# Supplementary Note: Stepwise Substitutions in an Antibody Fv against an Anti-sigma Factor Antagonist

The target is an anti-sigma factor antagonist from Eubacteriales.

Target sequence: MNILKVKDKDCMTIALEGRLDTVTAPEMVETVKELDCKELVVDLEKLEYISSAGLRALLVCKKAADQCGASFCVKNPTQPVFEVMRMSGFDKVLTIQRD

Starting antibody Fv, numbered sequentially along each chain: VH: EVQLVQSGAEVKKPGASVKVSCKASGYIFTLDSIYWVRQAPGQGLEWIGEIDYRNGKGNFNEKFKSRATLTVDTSTSTAYLELSSLRSEDTAVYYCARFFTYDYWGQGTLVTVSS VL: DIQMTQSPSSLSASVGDRVTITCKASQNVDGLLAWFQQKPGKAPKGLIRSTTILLSGVPSRFSGSGSGTDFTLTISSLQPEDFATYYCQQMFDLPETFGQGTKVEIK

A model of the two together, with the target as the first chain:
Amino acid sequence: MNILKVKDKDCMTIALEGRLDTVTAPEMVETVKELDCKELVVDLEKLEYISSAGLRALLVCKKAADQCGASFCVKNPTQPVFEVMRMSGFDKVLTIQRD
Amino acid sequence: EVQLVQSGAEVKKPGASVKVSCKASGYIFTLDSIYWVRQAPGQGLEWIGEIDYRNGKGNFNEKFKSRATLTVDTSTSTAYLELSSLRSEDTAVYYCARFFTYDYWGQGTLVTVSS
Amino acid sequence: DIQMTQSPSSLSASVGDRVTITCKASQNVDGLLAWFQQKPGKAPKGLIRSTTILLSGVPSRFSGSGSGTDFTLTISSLQPEDFATYYCQQMFDLPETFGQGTKVEIK
Repeated sequence: MNILKVKDKDCMTIALEGRLDTVTAPEMVETVKELDCKELVVDLEKLEYISSAGLRALLVCKKAADQCGASFCVKNPTQPVFEVMRMSGFDKVLTIQRD
Repeated sequence: EVQLVQSGAEVKKPGASVKVSCKASGYIFTLDSIYWVRQAPGQGLEWIGEIDYRNGKGNFNEKFKSRATLTVDTSTSTAYLELSSLRSEDTAVYYCARFFTYDYWGQGTLVTVSS
Repeated sequence: DIQMTQSPSSLSASVGDRVTITCKASQNVDGLLAWFQQKPGKAPKGLIRSTTILLSGVPSRFSGSGSGTDFTLTISSLQPEDFATYYCQQMFDLPETFGQGTKVEIK
């Protein structure tokens, strides 16, 4: 999995490529450990796969944003990833934006 | 049709190990995790852990982490729970369940630990 | 660990009654709250996920509501097949935890 972090002013964007699963989720969680921003965006445009551990990692990111007073969203999940989020009900608890 | 079929009941002595199987059939999600839950007689439900089918990695309730091993055999679509150093309080029905829909549970495996 | 507390622990009701079961979490679970039904000698059966989403094949008389730490399962008109034990579960944080159960008995 590739993780790209881009901070522009007070907006942190974390873009993921490949797979978010039990092997790669710890790296994602570490990325938000010392979060300092007003907006956190997790860009899933290039994510091909997400597991239950991946969904929990997104929740950890949301919790980190909440703790520092930042807004949170998931941006542009691929169709397979979006269907997993919808089937699990995570689309109702995570803010999802699609362009 | 999705089914989770578990291995049969087991009787064990304290200190032994038990290995419970959970075979999935009818539909195989590449995104599925298998959950393991137990229920002692007359008690509520207790989450043991979960395992990812694709990489065989799991998350555990810390209560069980030192004694529980979760594995998968992808060639047979079968998940396994192994619990070692059994005690009488480990007497329970052990269930496997599918994470994403919560509509598929195995039939349960009674494990009885007695001298 | 997040503690899940159900009330009541048991109740008696008649066919046709409206039944309400509550579940309180020791902290906010961001709506990641499920409800299950279990009959004696059977595996649990999922009813609701994410507080309000009815699972496939579950009758529309079941509904869920709540937010934050306080959640409710409602059966609008109790049927004979609804006499069972009901559990809530949080999926927000590990370990996942269940309420202690609410037994619904025939009056």

Every structure and every outcome described here is computed, not measured, so all statements about binding are predictions.

## 1. Light-chain L32F

The first design carries one substitution, L32F, in CDR-L1 of the light chain. In the starting Fv, L32 sits against target residues L59, F90 and V93, a greasy patch.

The change is predicted to be neutral, and the starting Fv stays as the incumbent. F32 keeps all three contacts and adds the binder's own neighbor L94 to its surroundings, while heavy-chain F100 loses its packing on target S52 and S88. A likely reading is that either hydrophobic side chain suits this patch, with little gained from the larger ring.

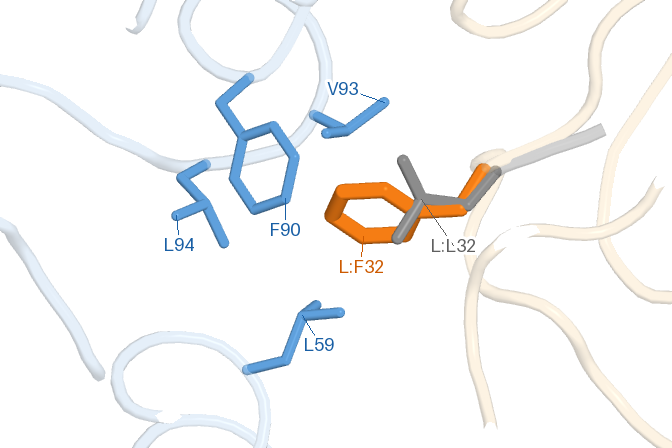
Close-up of light-chain L32F near target residues L59, F90 and V93, with the old side chain in gray, the new one in orange and the target's residues in blue. Throughout, dashed lines are the polar contacts of just the one model drawn; the text follows the consensus of the predictions, so the two can differ.

## 2. Heavy-chain S33R with light-chain D30N

Two substitutions are made together. Heavy-chain S33, in CDR-H1, hydrogen-bonds to target S52. Light-chain D30, in CDR-L1, forms a salt bridge with target K62, although it also lies near the like-charged D66.

This design underperforms the incumbent in silico and is set aside. Neither R33 nor N30 settles into a reliably predicted position. Asparagine has no charge to offer K62, and arginine is far bulkier than serine; either could plausibly contribute, but the pair cannot be separated.

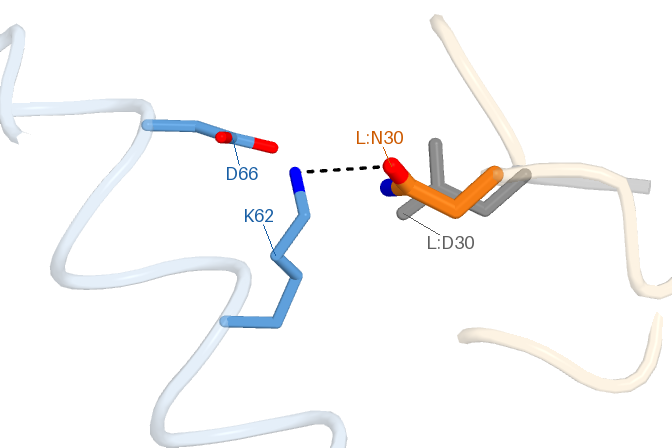
Close-up of light-chain D30N near target residues K62 and D66.

## 3. Heavy-chain F99H

Heavy-chain F99, in CDR-H3, packs against target S52. Here it becomes histidine, a smaller and more polar ring.

Predicted affinity is essentially unchanged, so the incumbent remains in place. H99 still packs on S52. The preserved contact fits the flat result, and suggests that an aromatic ring of either kind can fill this spot.

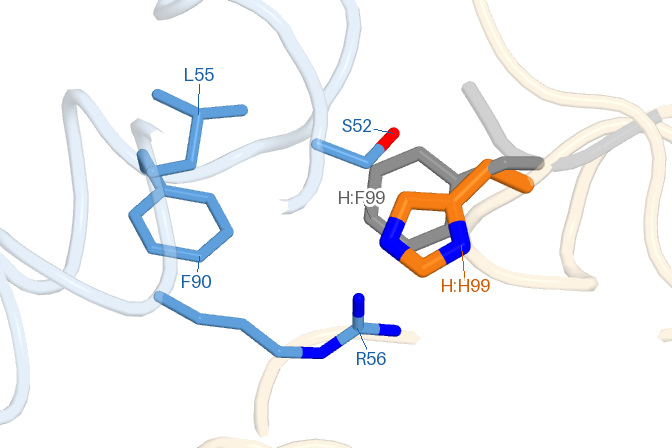
Close-up of heavy-chain F99H near target residues S52, L55, R56 and F90.

## 4. Heavy-chain L31G/F99S with light-chain E96L

Three substitutions arrive at once. Heavy-chain L31, in CDR-H1, packs on target Y49 and V84; heavy-chain F99 packs on S52; light-chain E96, in CDR-L3, forms a salt bridge with target R56.

The combination comes out far behind in the prediction, and the incumbent is retained. None of the three new residues has a dependable predicted placement. Two hydrophobic side chains and one charge are removed together, so the large loss probably reflects missing contact surface, but no single substitution can be blamed.

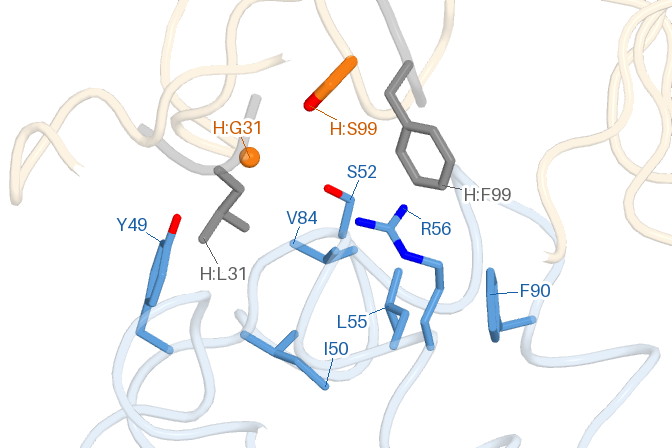
Close-up of heavy-chain L31G/F99S near target residues Y49, S52, V84 and F90.

## 5. Light-chain Q27F/D30E

Both substitutions lie in CDR-L1. Q27 has no steady contact with the target, while D30 pairs with K62 and sits near D66.

The design is predicted to be deleterious, and neither change is kept. Yet E30 retains the salt bridge with K62, F27 still finds no steady partner, and light-chain R49 even gains a hydrogen bond to the backbone of target R86, at the price of lying near that residue's like charge. The contacts do not clearly explain the drop.

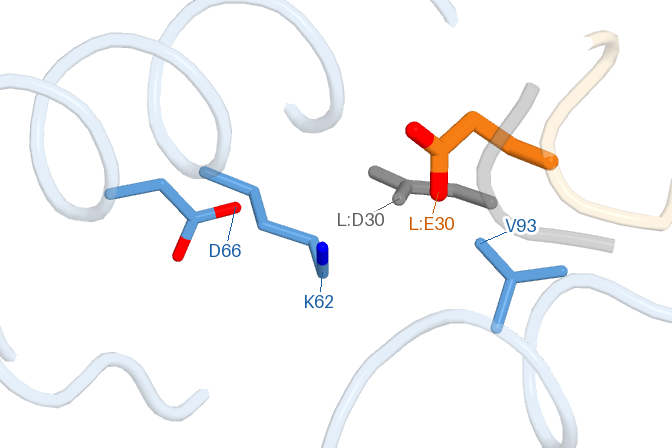
Close-up of light-chain D30E near target residues K62, D66 and V93.

## 6. Heavy-chain S33D with light-chain F92Y

Heavy-chain S33 is revisited, this time as aspartate; the serine hydrogen-bonds to target S52. Alongside it, light-chain F92, in CDR-L3, which packs on target K63, becomes tyrosine.

This design outperforms the incumbent in silico and replaces it, so D33 and Y92 are carried forward. D33 hydrogen-bonds to both the side chain and the backbone of S52. Y92 packs on L59 as well as K63, and its backbone hydrogen-bonds to K63. Heavy-chain D52 also gains hydrogen bonds to T22, and Y53 now packs on Y49. The added polar contacts may account for the gain, though the two substitutions are not tested apart.

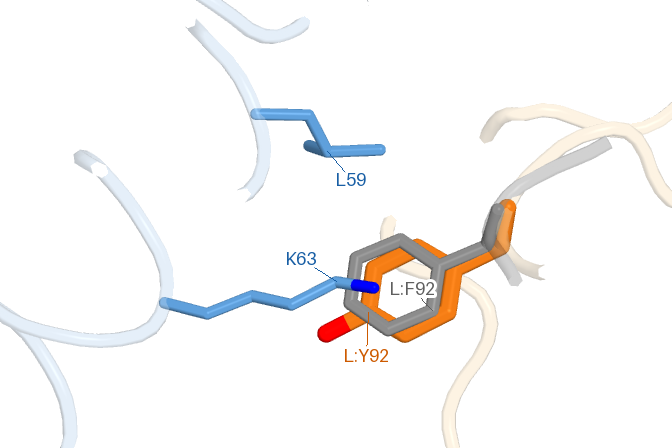
Close-up of light-chain F92Y near target residues L59 and K63.

## 7. Heavy-chain N55A/F99W with light-chain T52D

Three positions change. Heavy-chain N55, in CDR-H2, hydrogen-bonds to target D21 and packs on V23. Heavy-chain F99 packs on S52 and R56. Light-chain T52, in CDR-L2, has no steady target contact.

Predicted affinity is higher, and all three substitutions join the incumbent. A55 merely grazes V23, so that site gives up contact. W99 packs on S52, L55 and F90, and D52 forms a salt bridge with K92. The larger aromatic surface and the new charge pair are plausible sources of the improvement, but their shares are unknown.

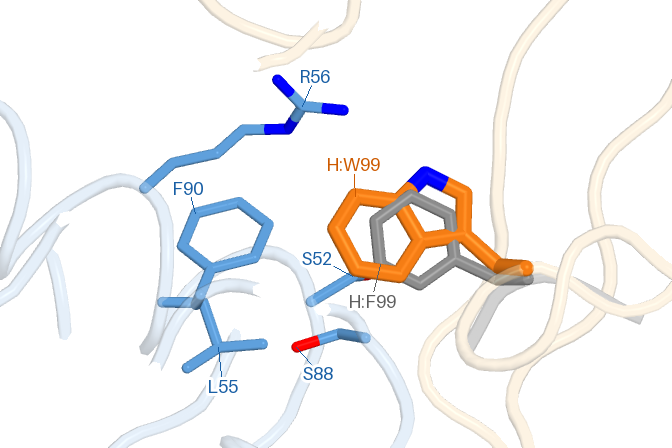
Close-up of heavy-chain F99W near target residues S52, L55, R56 and F90.

## 8. Heavy-chain Y53R with light-chain D52W

Heavy-chain Y53, in CDR-H2, only skims target Y49 in the current incumbent. Light-chain D52 holds its salt bridge with K92. They become arginine and tryptophan.

The pair is predicted to be neutral and is not adopted. R53 hydrogen-bonds to Y49 and to the backbone of I50, and also packs on Y49. W52 lies against K92 but cannot form a salt bridge, and backbone hydrogen bonds from heavy-chain F100 to S88 and from light-chain S50 to K92 disappear. Gains and losses may roughly cancel.

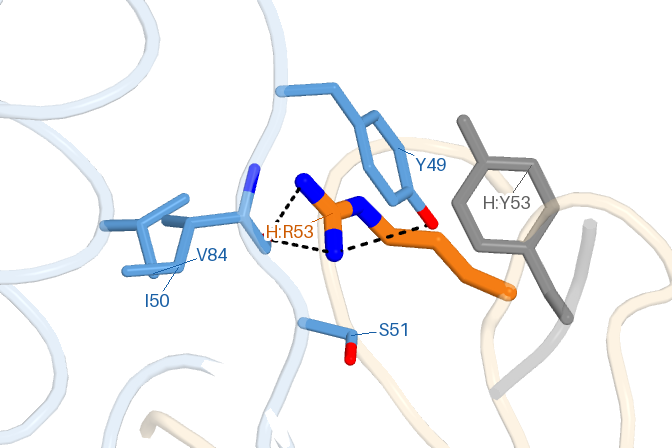
Close-up of heavy-chain Y53R near target residues Y49, I50, S51 and V84.

## 9. Heavy-chain D33S/D52S

Two heavy-chain aspartates become serine. D33 hydrogen-bonds to the side chain and backbone of S52 and packs on it. D52, in CDR-H2, hydrogen-bonds to the T22 backbone and to S51, packs on S51, and lies near the like-charged D21.

The double substitution comes out behind in the prediction, leaving the incumbent unchanged. S33 keeps one hydrogen bond to S52, and S52 of the heavy chain makes only slight contact with T22 and S51. The shorter, uncharged side chains probably reach fewer polar partners, but which loss matters more is unresolved.

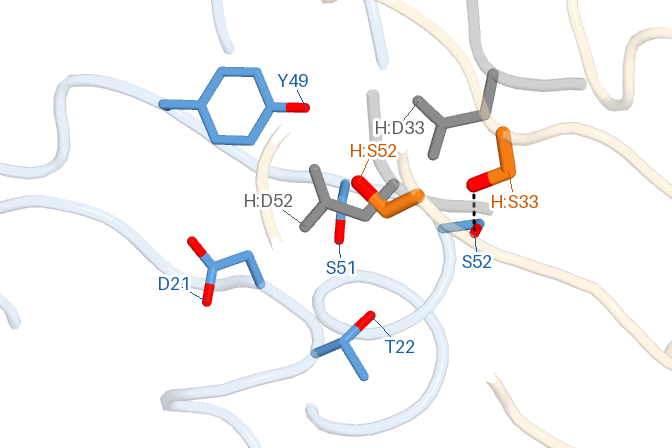
Close-up of heavy-chain D33S/D52S near target residues D21, T22, S51 and S52.

## 10. Heavy-chain E50R/Y53F with light-chain Y92M

Heavy-chain E50, in CDR-H2, forms a salt bridge with target R56 and hydrogen-bonds to S52. Heavy-chain Y53 has slight contact with Y49, and light-chain Y92 packs on L59. All three are replaced.

In silico, this design underperforms, and none of its changes is kept. R50 hydrogen-bonds to T22 and S52 and packs on S52 and A53, but the salt bridge is gone. F53 has no steady contact; M92 packs on K63, with a backbone hydrogen bond to R56. Swapping a negative charge for a positive one near R56 is a likely liability, though the other two substitutions may contribute.

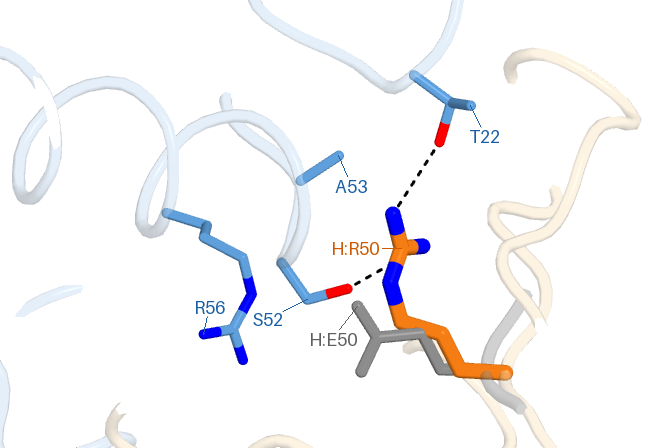
Close-up of heavy-chain E50R near target residues T22, S52, A53 and R56.

## 11. Heavy-chain D33Q

Heavy-chain D33 is tested alone, as glutamine. The aspartate hydrogen-bonds to the side chain and backbone of target S52 and also packs on that residue.

Predicted affinity holds level, and D33 stays in the incumbent. Q33 preserves both kinds of hydrogen bond to S52 and packs on S51, while a few contacts elsewhere, to L55 and R56, are lost. This suggests that hydrogen-bonding ability matters more here than negative charge.

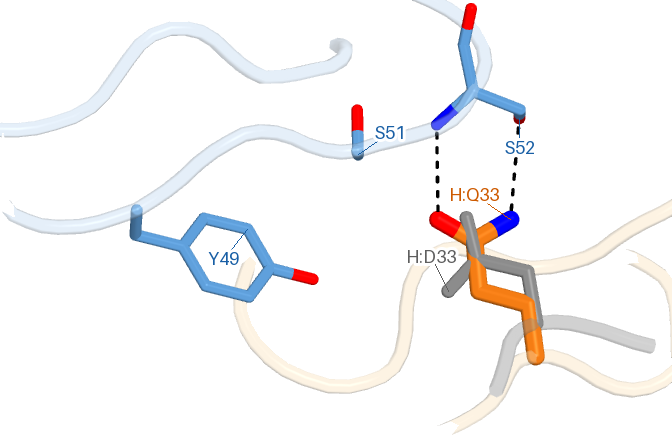
Close-up of heavy-chain D33Q near target residues Y49, S51 and S52.

## 12. Heavy-chain W99Q with light-chain D30Y/L94V

Heavy-chain W99 packs on S52, L55 and F90. Light-chain D30 pairs with K62, packs on V93 and lies near D66. Light-chain L94, in CDR-L3, packs on R56.

Together, these three substitutions are predicted to be deleterious, and the incumbent stands. Q99 makes only marginal contact with M87, Y30 packs on K62 without a salt bridge, and V94 still packs on R56. Loss of the aromatic ring at 99 and of the charge at 30 are both reasonable suspects; the design does not distinguish them.

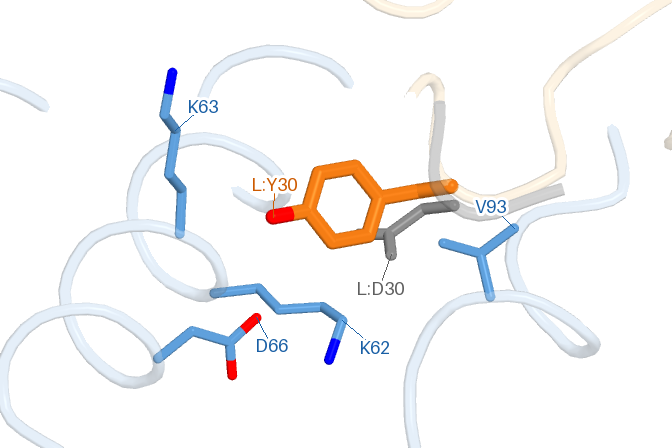
Close-up of light-chain D30Y near target residues K62, K63, D66 and V93.

## 13. Heavy-chain G58V

Heavy-chain G58, in CDR-H2, has only a glancing contact with target T22. It becomes valine.

Even as a single change, this lowers predicted affinity, so the glycine remains. V58 has no steady target contact. Elsewhere, K57 gains packing on V23 and light-chain Y92 a hydrogen bond to K63, while heavy-chain F100 loses its packing on L55. These shifts do not settle the cause; valine's bulk and lower backbone flexibility may disturb the loop.

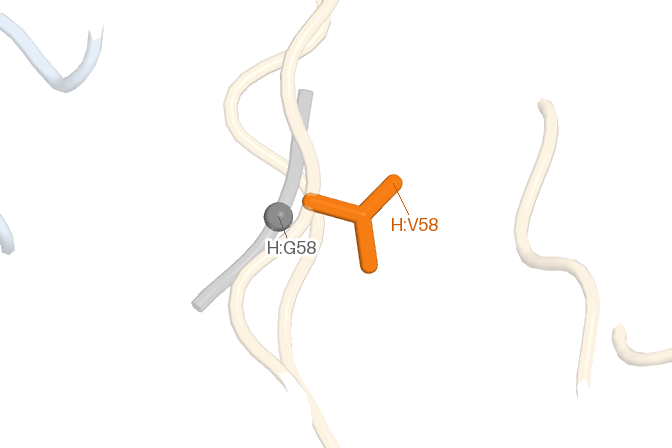
Close-up of heavy-chain G58V, with no target residue close enough to be drawn.

## 14. Heavy-chain W99E

Heavy-chain W99, packed on S52, L55 and F90, is replaced on its own by glutamate.

The substitution comes out behind in the prediction and is not carried forward. E99 forms a salt bridge with R56, but the packing of the tryptophan is gone. The likely lesson is that a new charge pair does not repay the lost aromatic surface at this position.

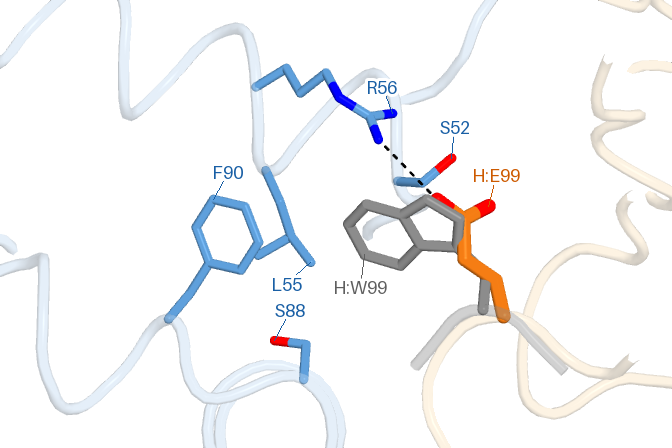
Close-up of heavy-chain W99E near target residues S52, L55, R56 and F90.

## 15. Light-chain L94W

Light-chain L94 packs on target R56. Tryptophan offers a much larger surface at the same place.

The result is predicted to be neutral, and L94 is kept. W94 packs on A53 as well as R56, and heavy-chain N59 gains a hydrogen bond to T22. The extra contact brings no visible benefit, and the contacts do not show why.

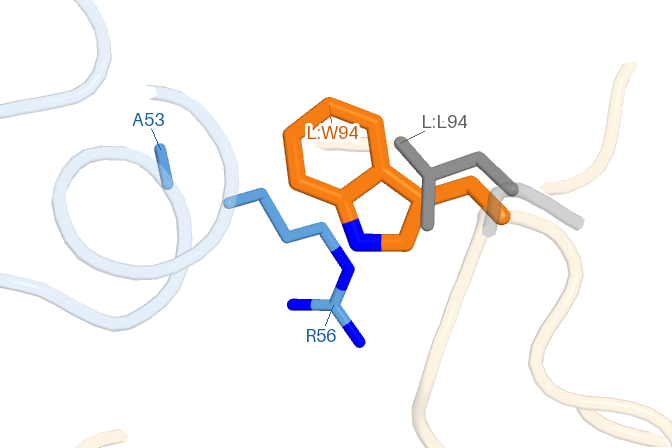
Close-up of light-chain L94W near target residues A53 and R56.

## 16. Light-chain E96L

Light-chain E96 forms a salt bridge with R56 and packs on it. This design changes that residue alone, to leucine.

Predicted affinity is higher, and L96 enters the incumbent. The new side chain scarcely meets R56, and the light-chain M91 backbone hydrogen bond to R56 is lost. Heavy-chain D52 gains packing on T22, and light-chain S50 on G89. The contacts alone do not explain the gain; perhaps E96 is dispensable because heavy-chain E50 already supplies R56 with a negative partner.

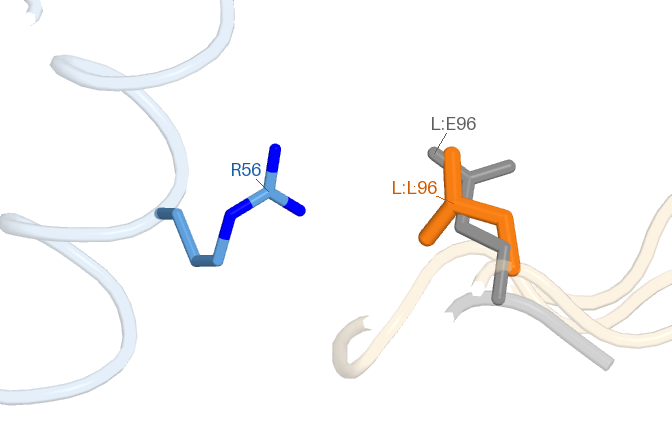
Close-up of light-chain E96L near target residue R56.

## Final design

The best design overall is the last incumbent, with heavy-chain S33D/N55A/F99W and light-chain T52D/F92Y/E96L. It is predicted to bind far better than the starting Fv, and its modelled interface is confident.

Final antibody Fv: VH: EVQLVQSGAEVKKPGASVKVSCKASGYIFTLDDIYWVRQAPGQGLEWIGEIDYRAGKGNFNEKFKSRATLTVDTSTSTAYLELSSLRSEDTAVYYCARWFTYDYWGQGTLVTVSS VL: DIQMTQSPSSLSASVGDRVTITCKASQNVDGLLAWFQQKPGKAPKGLIRSTDILLSGVPSRFSGSGSGTDFTLTISSLQPEDFATYYCQQMYDLPLTFGQGTKVEIK

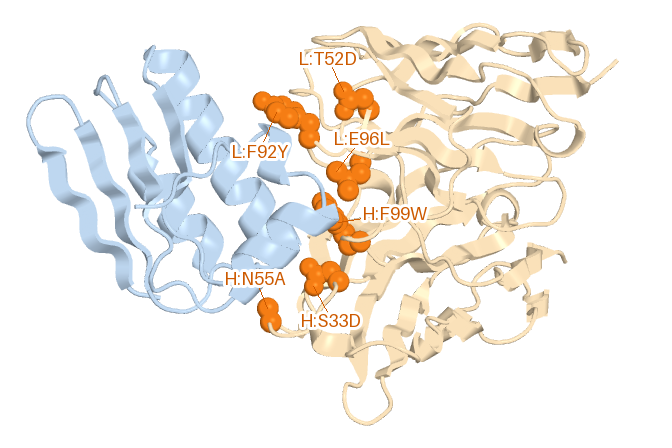
The whole final complex, with the target in pale blue, the binder in pale orange and the side chains that differ from the start as orange spheres.

## What this target wants from a binder

The predictions favor a broad aromatic side chain at heavy-chain 99, against S52 and F90. Phenylalanine and histidine rank alike, tryptophan arrives in an improved combination, and replacing it with glutamate alone is costly. Small or polar residues there appear only in losing designs. Neighboring F100 packs widely, on L55, V84 and S88 among others, but is never varied.

At heavy-chain 33, the predictions favor a side chain that can hydrogen-bond to S52; aspartate and glutamine rank alike, while arginine appears only in a losing pair. Acidic residues at heavy-chain 50 and 52 face R56 and the T22/S51 edge respectively. Their replacements fare worse, but always alongside other changes. G58 is best left as glycine.

On the light chain, position 32 wants a hydrophobic residue against L59, F90 and V93, and leucine is sufficient. D30 is the safest choice beside K62, since every replacement sits in a losing combination, though none is tested alone. Y92 and D52 belong to improved combinations, but the neutral design carrying D52W leaves the need for a charge near K92 open. At 94, greater bulk adds nothing visible.

What to avoid, on these predictions, is trading aromatic packing for charge at heavy-chain 99, or placing positive charge near R56. Nor does every salt bridge earn its place: leucine is favored over glutamate at light-chain 96, even though a charge pair is lost.